Student: The target is a bacterial DUF1905 domain-containing protein: MTNAPRRFTGTLTESGSRAFVELPFDPDDAWGPKDRHYVAGHVGGRRFRGVLDRTALGFVLPLGPAWRRDNGIVPGATIDVELVPEGPLVESLDADIATALDAAPKAGSLFRSIAPFYRKNFVRWITSAKRPETRSARIAEMVNLLATGKIER

The starting antibody Fv is: VH: QVQLVQSGGEVKKPGASVKVSCKASGYTYTDLAISWVRQAPGQGLEWMGWIREKFGRTKYAQKVQGRVSMTIDTHTSTANMELRSLRSDDTAVYYCAKPSTNGTSYFGGGAMDVWGQGTTVTVSS VL: DVVMTQSPLSLPVTLGQPASISCRSSQSLLGGFFPNLLSWFQQRPGQSPRRLIYKASNRDSGVPDRFSGSGSGTDFTLKISRVEAEDVGVYYCMQAAHGPATFGGGTKVEIK

Modelled complex:
């Protein structure tokens, strides 16, 4: 498992009012298991940020009607896709933060699965502490909140 | 008009393997998907896994992970499920099932609207 | 995995009377990519399962209109407005909104 980009060509598929591109790989296998895979990259040569969804038959990248209209993309189109997990990634955090999350499986799993906005908020709060003891207390509080399913202070 | 016809019943000893086939007919498509479901005597339905021709995808239930293999022969439109290292609690009727589809309906049309007739597998010493 | 809980487990019914079967999911089926992907199956004695309802409330072709499905999110119901002798069997709900698909434990409908 690595956080390396994945590139593929997909077809825009429509089912009812939903449209999506089907992934030719399993993101849990490629990037590690997560409840939600937040991704960034390029879709049809355009910058993209979004979240993958799980279906009964695999994973899809939903493409909303506004995005499709703005990019002139219609069902049946062949689209070049490049995706990477969106950070902050635990593997890229300061060692004290990463170690604390890895030592707490529930908290680490939730941190990896929540939207980047919430991950950034926790990291910014921790790193803004001026004293080492305040920083350590904030790390412990984040772990406690995440272990109980809370994603904000 | 769409039919799933399964192979005949089998009696096996513990430790053996069984392969159940499921032939789809009455369809013309390029992406066959088959779910496998079993039912022990007097018990409910238990999902075992699915196989999808597109991308060669499989997903197996945790209970049978490592003992099961699912394949599709695209030339004959036949799905096969092999269960290895059989135990007495693998005694069950094994069903194949597929979603109705015309291309994209897999993703919103519901699953398992066509079922095979079932294949009884008995594992006894 | 999403746990589907059916009640009652056994449902004796007088011919011509209504029957109601409950199915509750451990997670909202509105949270999946396709919401409310809940199906109801009938298994008559000695037969393969037959799908009756898909997407919580849509009756399959050829299913009598005495069968109806309702519900959303976590709570779903199958109703038979007037039970007939041919309705004897076990009824299962199944969700496909979250992978993998999971079945309820079944409800055995019997004629008193």
């Amino acid at each position: 498992m690595t956080n390396a980009p994945r590139r593929f060509t997909g077809t825009l598929t429509e089912s009812g009012s939903r449209a999506f591109v089907e992934l030719p790989f399993d993101p849990d296998d490629a990037w590690g298991p997560k409840d939600r895979h937040y991704v960034a990259g390029h879709v049809g040569g355009r910058r993209f940020r979004g979240v993958l969804d799980r279906t009964a038959l695999g994973f899809v990248l939903p493409l909303g009607p506004a995005w499709r209209r703005d990019n002139g993309i219609v069902p049946g189109a062949t689209i070049d896709v490049e995706l990477v997990p969106e950070g902050p990634l635990v593997e890229s955090l300061d060692a004290d933060i990463a170690t604390a999350l890895d030592a707490a499986p529930k908290a680490g799993s939730l941190f990896r699965s929540i939207a980047p906005f919430y991950r950034k908020n926790f990291v910014r709060w921790i790193t803004s502490a001026k004293r080492p003891e305040t920083r350590s207390a904030r790390i412990a509080e984040m772990v406690n909140l995440l272990a109980t399913g809370k994603i904000e202070r | 008009q769409v039919q799933l016809v399964q192979s005949g019943g089998e009696v096996k000893k513990p430790g053996a393997s069984v392969k159940v086939s499921c032939k789809a007919s009455g369809y013309t498509y390029t992406d066959l998907a088959i779910s496998w479901v079993r039912q022990a005597p007097g018990q409910g339905l238990e999902w075992m896994g699915w196989i999808r021709e597109k991308f060669g995808r499989t997903k197996y239930a945790q209970k049978v992970q490592g003992r099961v293999s699912m394949t599709i022969d695209t030339h004959t439109s036949t799905a096969n499920m092999e269960l290895r290292s059989l135990r007495s609690d693998d005694t069950a009727v094994y069903y194949c099932a597929k979603p109705s589809t015309n291309g994209t309906s897999y993703f919103g049309g519901g699953a398992m609207d066509v079922w095979g007739q079932g294949t009884t597998v008995t594992v006894s010493s | 995995d999403v746990v589907m809980t059916q009640s009652p487990l056994s449902l004796p019914v007088t011919l011509g009377q209504p029957a109601s079967i409950s199915c509750r999911s451990s997670q909202s089926l509105l949270g999946g990519f396709f919401p409310n992907l809940l199906s109801w199956f009938q298994q008559r004695p000695g037969q393969s399962p037959r799908r009756l309802i898909y997407k919580a409330s849509n009756r399959d072709s050829g299913v009598p209109d005495r069968f109806s499905g309702s519900g959303s999110g976590t709570d779903f119901t199958l109703k038979i407005s007037r039970v007939e002798a041919e309705d004897v069997g076990v009824y299962y709900c199944m969700q496909a909104a979250h992978g993998p698909a999971t079945f309820g434990g079944g409800t055995k409908v019997e004629i008193k």

How does it sit?

Tutor: Structures and effects on binding are all computed, not measured. Numbering is sequential along each chain; binder residues carry HC (heavy) or LC (light), and the rest are the target's. HC Arg52 and HC Lys54 form salt bridges with Glu22, while HC Phe107 and LC Phe33 lie against Phe20 and Val60 on the target's strands.

Student: Would HC Arg52 to Glu with LC Phe33 to Leu bind any differently?

Tutor: Yes, far more weakly, by prediction. No reliable pose emerges. Putting an acid beside Glu22 and removing a well-packed ring could both hurt.

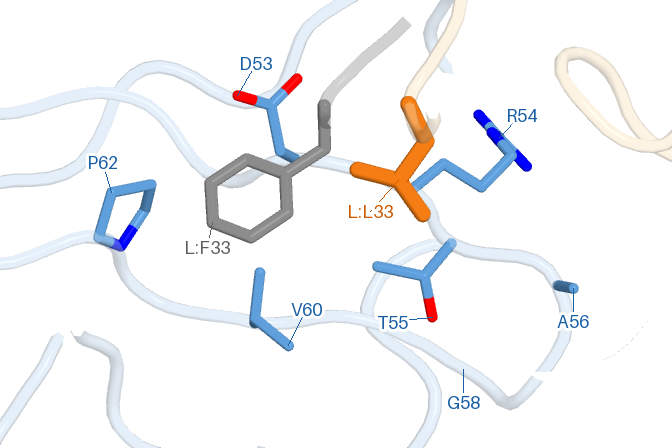
LC Phe33 to Leu overlaid on the earlier pose near Val60 and Pro62, with old side chain gray, new orange and target blue. Here and below, any dashes link polar atoms that lie close in one sampled model; the description keeps to bonds found in a majority of the models.

Student: Should HC Lys54 to Val with HC Arg57 to Thr go into affinity maturation?

Tutor: Optional; predicted binding seems unaffected. The pose shifts and both Glu22 salt bridges disappear, perhaps offset by valine meeting Pro24 and threonine meeting Phe25. The start remains the parent sequence.

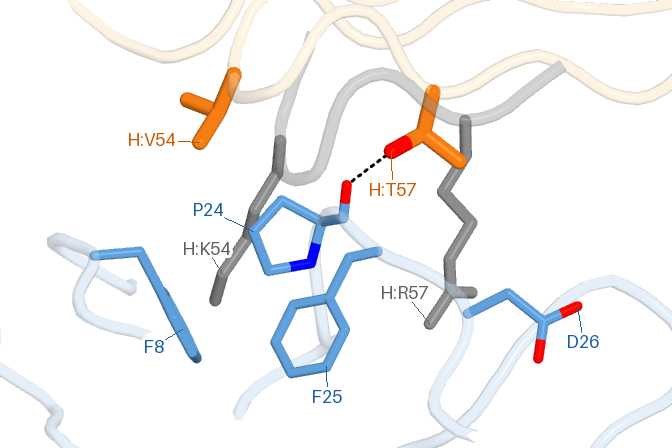
HC Lys54 to Val and HC Arg57 to Thr near Pro24 and Phe25, with the old binder overlaid on the new pose.

Student: Is LC Gly32 to Ile with LC Phe33 to Ile a downgrade?

Tutor: No, a large predicted upgrade. Where glycine made no lasting contact, LC Ile32 rests against Arg36, Val51 and Asp53. LC Ile33 keeps most of the ring's partners, and both backbones hydrogen-bond to Asp53. Branched side chains may suit this strand surface, though the changes share the credit. This candidate becomes the parent sequence.

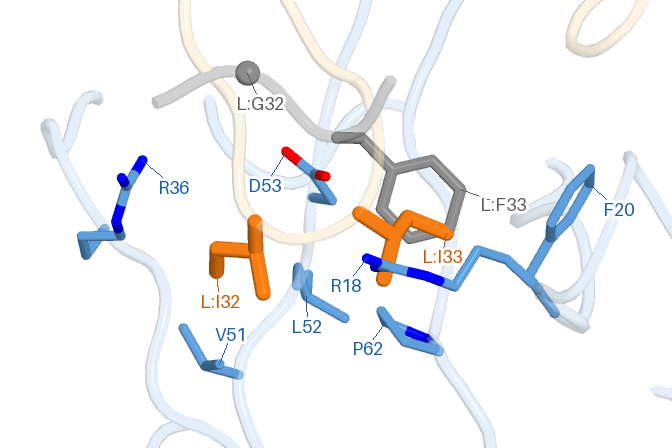
LC Gly32 to Ile and LC Phe33 to Ile beside Phe20, Val51 and Asp53.

Student: Would HC Arg57 to Thr with HC Phe107 to Ile alter binding?

Tutor: Essentially no, as modelled. Threonine loses a salt bridge to Asp26, but isoleucine still covers Phe20, Leu57 and Val60, suggesting this patch does not require an aromatic ring.

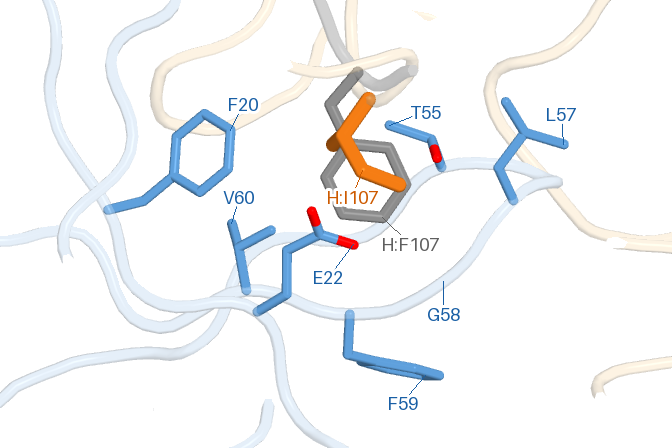
HC Phe107 to Ile beside Phe20, Leu57 and Val60.

Student: Should LC Ala97 to Asp with LC Ala101 to Gly go forward?

Tutor: Optional; computed binding is about level. Both positions only graze the target around Ala56, before and after. The parent sequence stays.

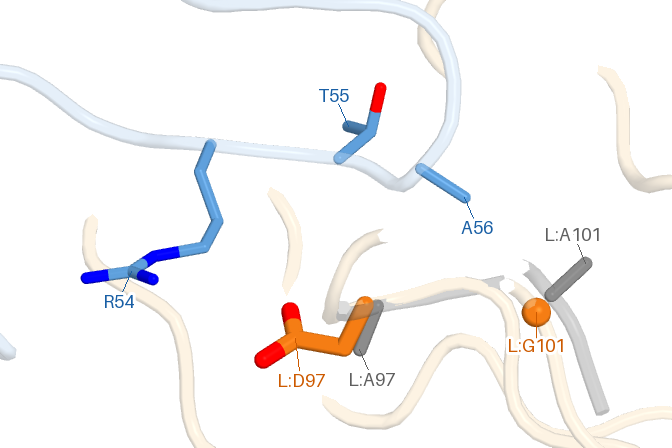
LC Ala97 to Asp and LC Ala101 to Gly near Ala56.

Student: Does HC Arg57 to Tyr with LC Ile32 to His count as a downgrade?

Tutor: Yes, a predicted downgrade. Tyrosine replaces the Asp26 salt bridge with a hydrogen bond, and histidine gives up Arg36 and Val51 while reaching Arg18 and Pro62. Other candidates lose that bridge harmlessly, so I suspect the missing isoleucine packing.

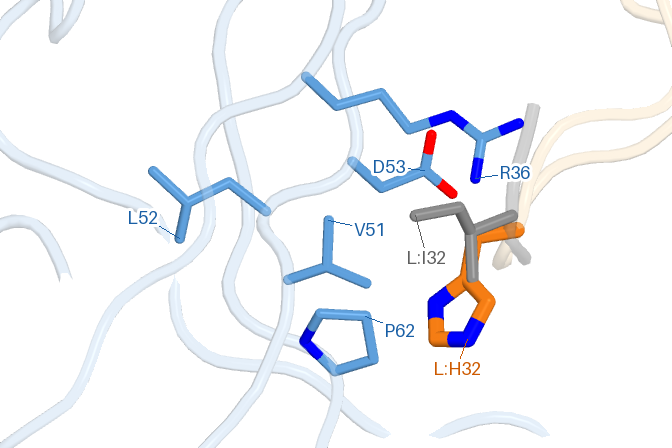
LC Ile32 to His among Arg36, Val51 and Asp53.

Student: Would HC Ser105 to Asp with LC Gly31 to Arg bind differently?

Tutor: Yes, more weakly in the prediction. HC position 105 stays peripheral. Unlike glycine, the arginine forms a salt bridge with Asp53, but it also approaches Arg36, where repulsion may outweigh that gain.

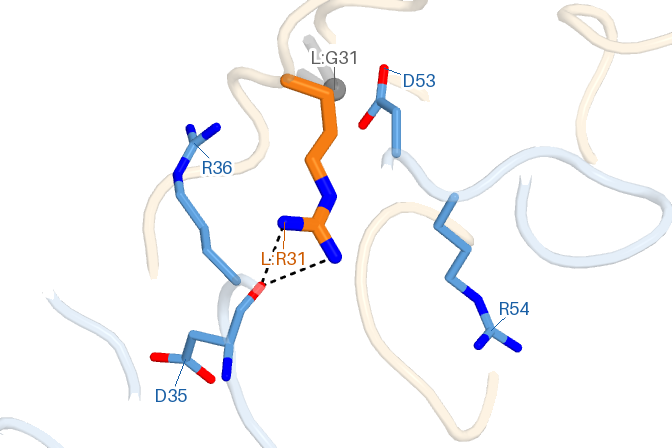
LC Gly31 to Arg near Asp35, Arg36 and Asp53.

Student: Does HC Arg57 to Thr with LC Phe34 to Val belong in affinity maturation?

Tutor: No; it seems to undermine predicted binding severely. The phenylalanine covers Phe20, Asp53, Thr55 and Val60, whereas valine only brushes Ser15. The threonine is tolerated in other candidates, which points toward the lost ring.

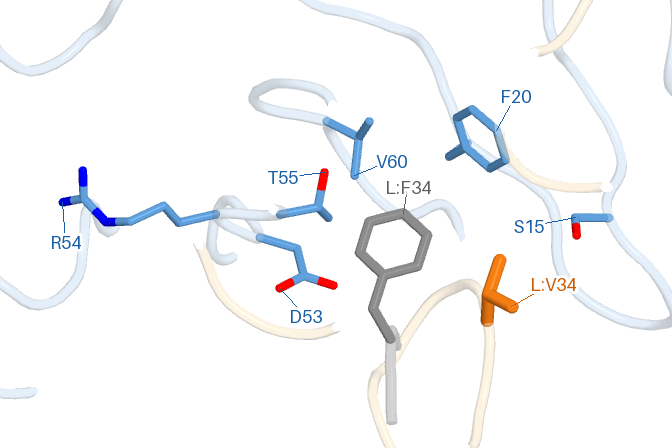
LC Phe34 to Val near Ser15, Phe20 and Val60.

Student: Is LC Gly31 to Pro with LC Gly99 to Ser a step down?

Tutor: Yes, binding is expected to weaken. Both positions remain marginal, and although HC Arg57 loses its Asp26 bridge, the contacts offer no clear explanation.

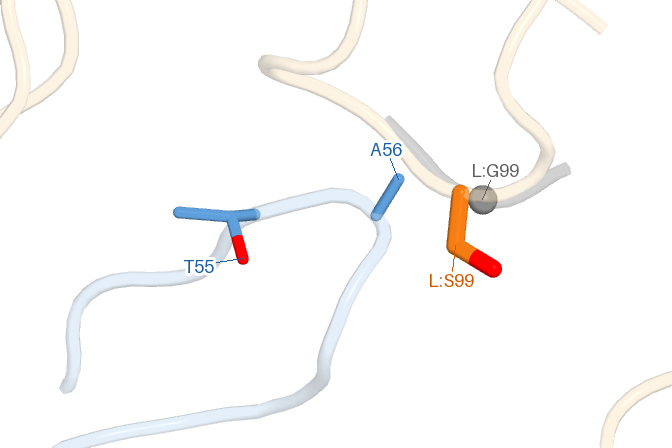
LC Gly99 to Ser near Thr55 and Ala56.

Student: Would HC Phe107 to Pro, LC Ala97 to Phe and LC His98 to Tyr together alter binding?

Tutor: Yes, it is predicted to strengthen. Proline leaves the Phe20 patch, but HC Tyr106 takes over there. Both new LC rings lie against Arg54, at positions that previously only skimmed the target, and LC Phe97 forms a backbone hydrogen bond with Ala56. Aromatic faces suit arginine's flat end, though no change is isolated. All three enter the parent sequence.

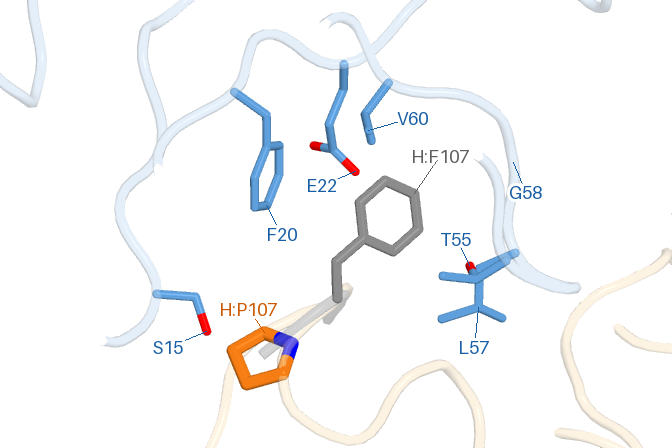
HC Phe107 to Pro near Phe20, Glu22 and Val60.

Student: Should HC Trp50 to Leu, HC Tyr106 to Lys and LC Ile32 to Tyr go forward?

Tutor: No; together they seem to lower modelled binding. Leucine still touches Leu57, but lysine abandons the Phe20 patch and LC Tyr32 loses Arg36. Either loss might contribute.

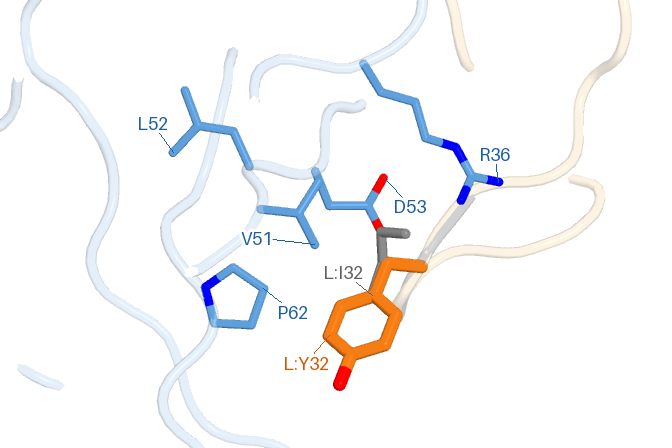
LC Ile32 to Tyr beside Arg36, Val51 and Asp53.

Student: Is HC Tyr106 to Thr with LC Leu30 to Arg a downgrade?

Tutor: No, essentially a lateral move in predicted binding. Threonine largely vacates the patch and LC position 30 loses its backbone bond to Arg36, but HC Pro107 settles onto Phe20, Glu22 and Val60, plausibly compensating. Neither change is kept.

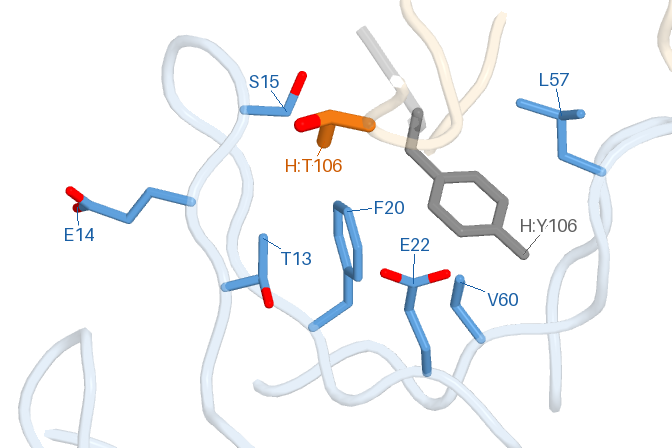
HC Tyr106 to Thr near Thr13, Phe20 and Glu22.

Student: Would LC Gly31 to Val with LC Phe97 to Asn bind differently from the parent sequence?

Tutor: Yes, far more weakly, as computed. Asparagine loses the Arg54 packing and the Ala56 bond. Valine hardly engages Asp53, and LC Ile32 and LC Phe34 stop packing against it, so the loop may depend on glycine's flexibility.

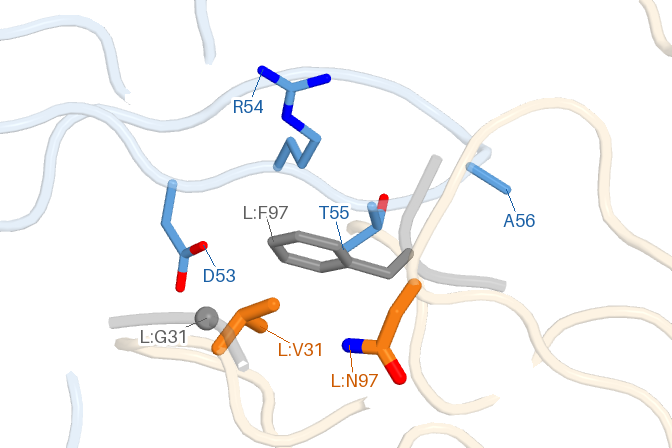
LC Gly31 to Val and LC Phe97 to Asn near Asp53, Arg54 and Ala56.

Student: Should LC Ile33 to Thr with LC Leu37 to Glu go into affinity maturation?

Tutor: No; predicted binding falls sharply. Threonine adds a hydrogen bond to Asp53 but loses Phe20 and Pro62, while glutamate drops leucine's contact with Thr55. Polar groups seem poor substitutes for this hydrophobic packing.

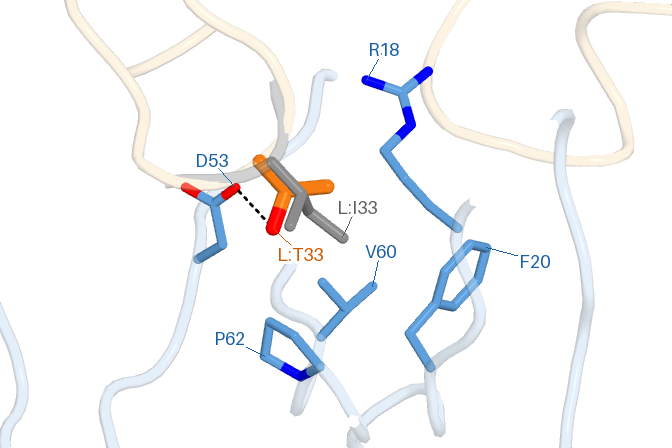
LC Ile33 to Thr among Phe20, Asp53 and Pro62.

Student: Which candidate is best overall?

Tutor: The one combining LC Ile32, LC Ile33, LC Phe97, LC Tyr98 and HC Pro107, predicted to bind far better than the start: VH: QVQLVQSGGEVKKPGASVKVSCKASGYTYTDLAISWVRQAPGQGLEWMGWIREKFGRTKYAQKVQGRVSMTIDTHTSTANMELRSLRSDDTAVYYCAKPSTNGTSYPGGGAMDVWGQGTTVTVSS VL: DVVMTQSPLSLPVTLGQPASISCRSSQSLLGIIFPNLLSWFQQRPGQSPRRLIYKASNRDSGVPDRFSGSGSGTDFTLKISRVEAEDVGVYYCMQAFYGPATFGGGTKVEIK

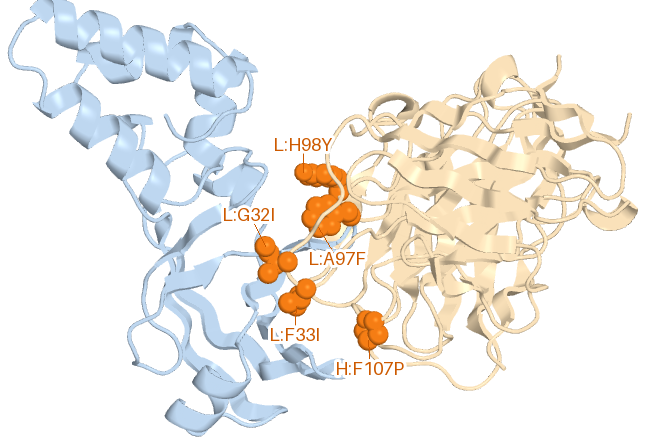
The final complex, with target pale blue, binder pale orange and changed side chains as orange spheres.

Student: What does this target want from a binder?

Tutor: The predictions favor hydrophobic packing supported by backbone hydrogen bonds. That means isoleucines at LC 32 and 33 and phenylalanine at LC 34, all bonding to Asp53, plus aromatics at LC 97 and 98 against Arg54. The Phe20 and Val60 patch takes nonpolar cover from either HC 106 or HC 107. HC Arg52 and HC Lys54 pair with Glu22 in this pose, while HC Arg57 appears replaceable.

Judging from combined changes, the predictions disfavor replacing LC Gly31, shrinking LC Phe34, making LC 33 and 37 polar, or putting an acid at HC 52.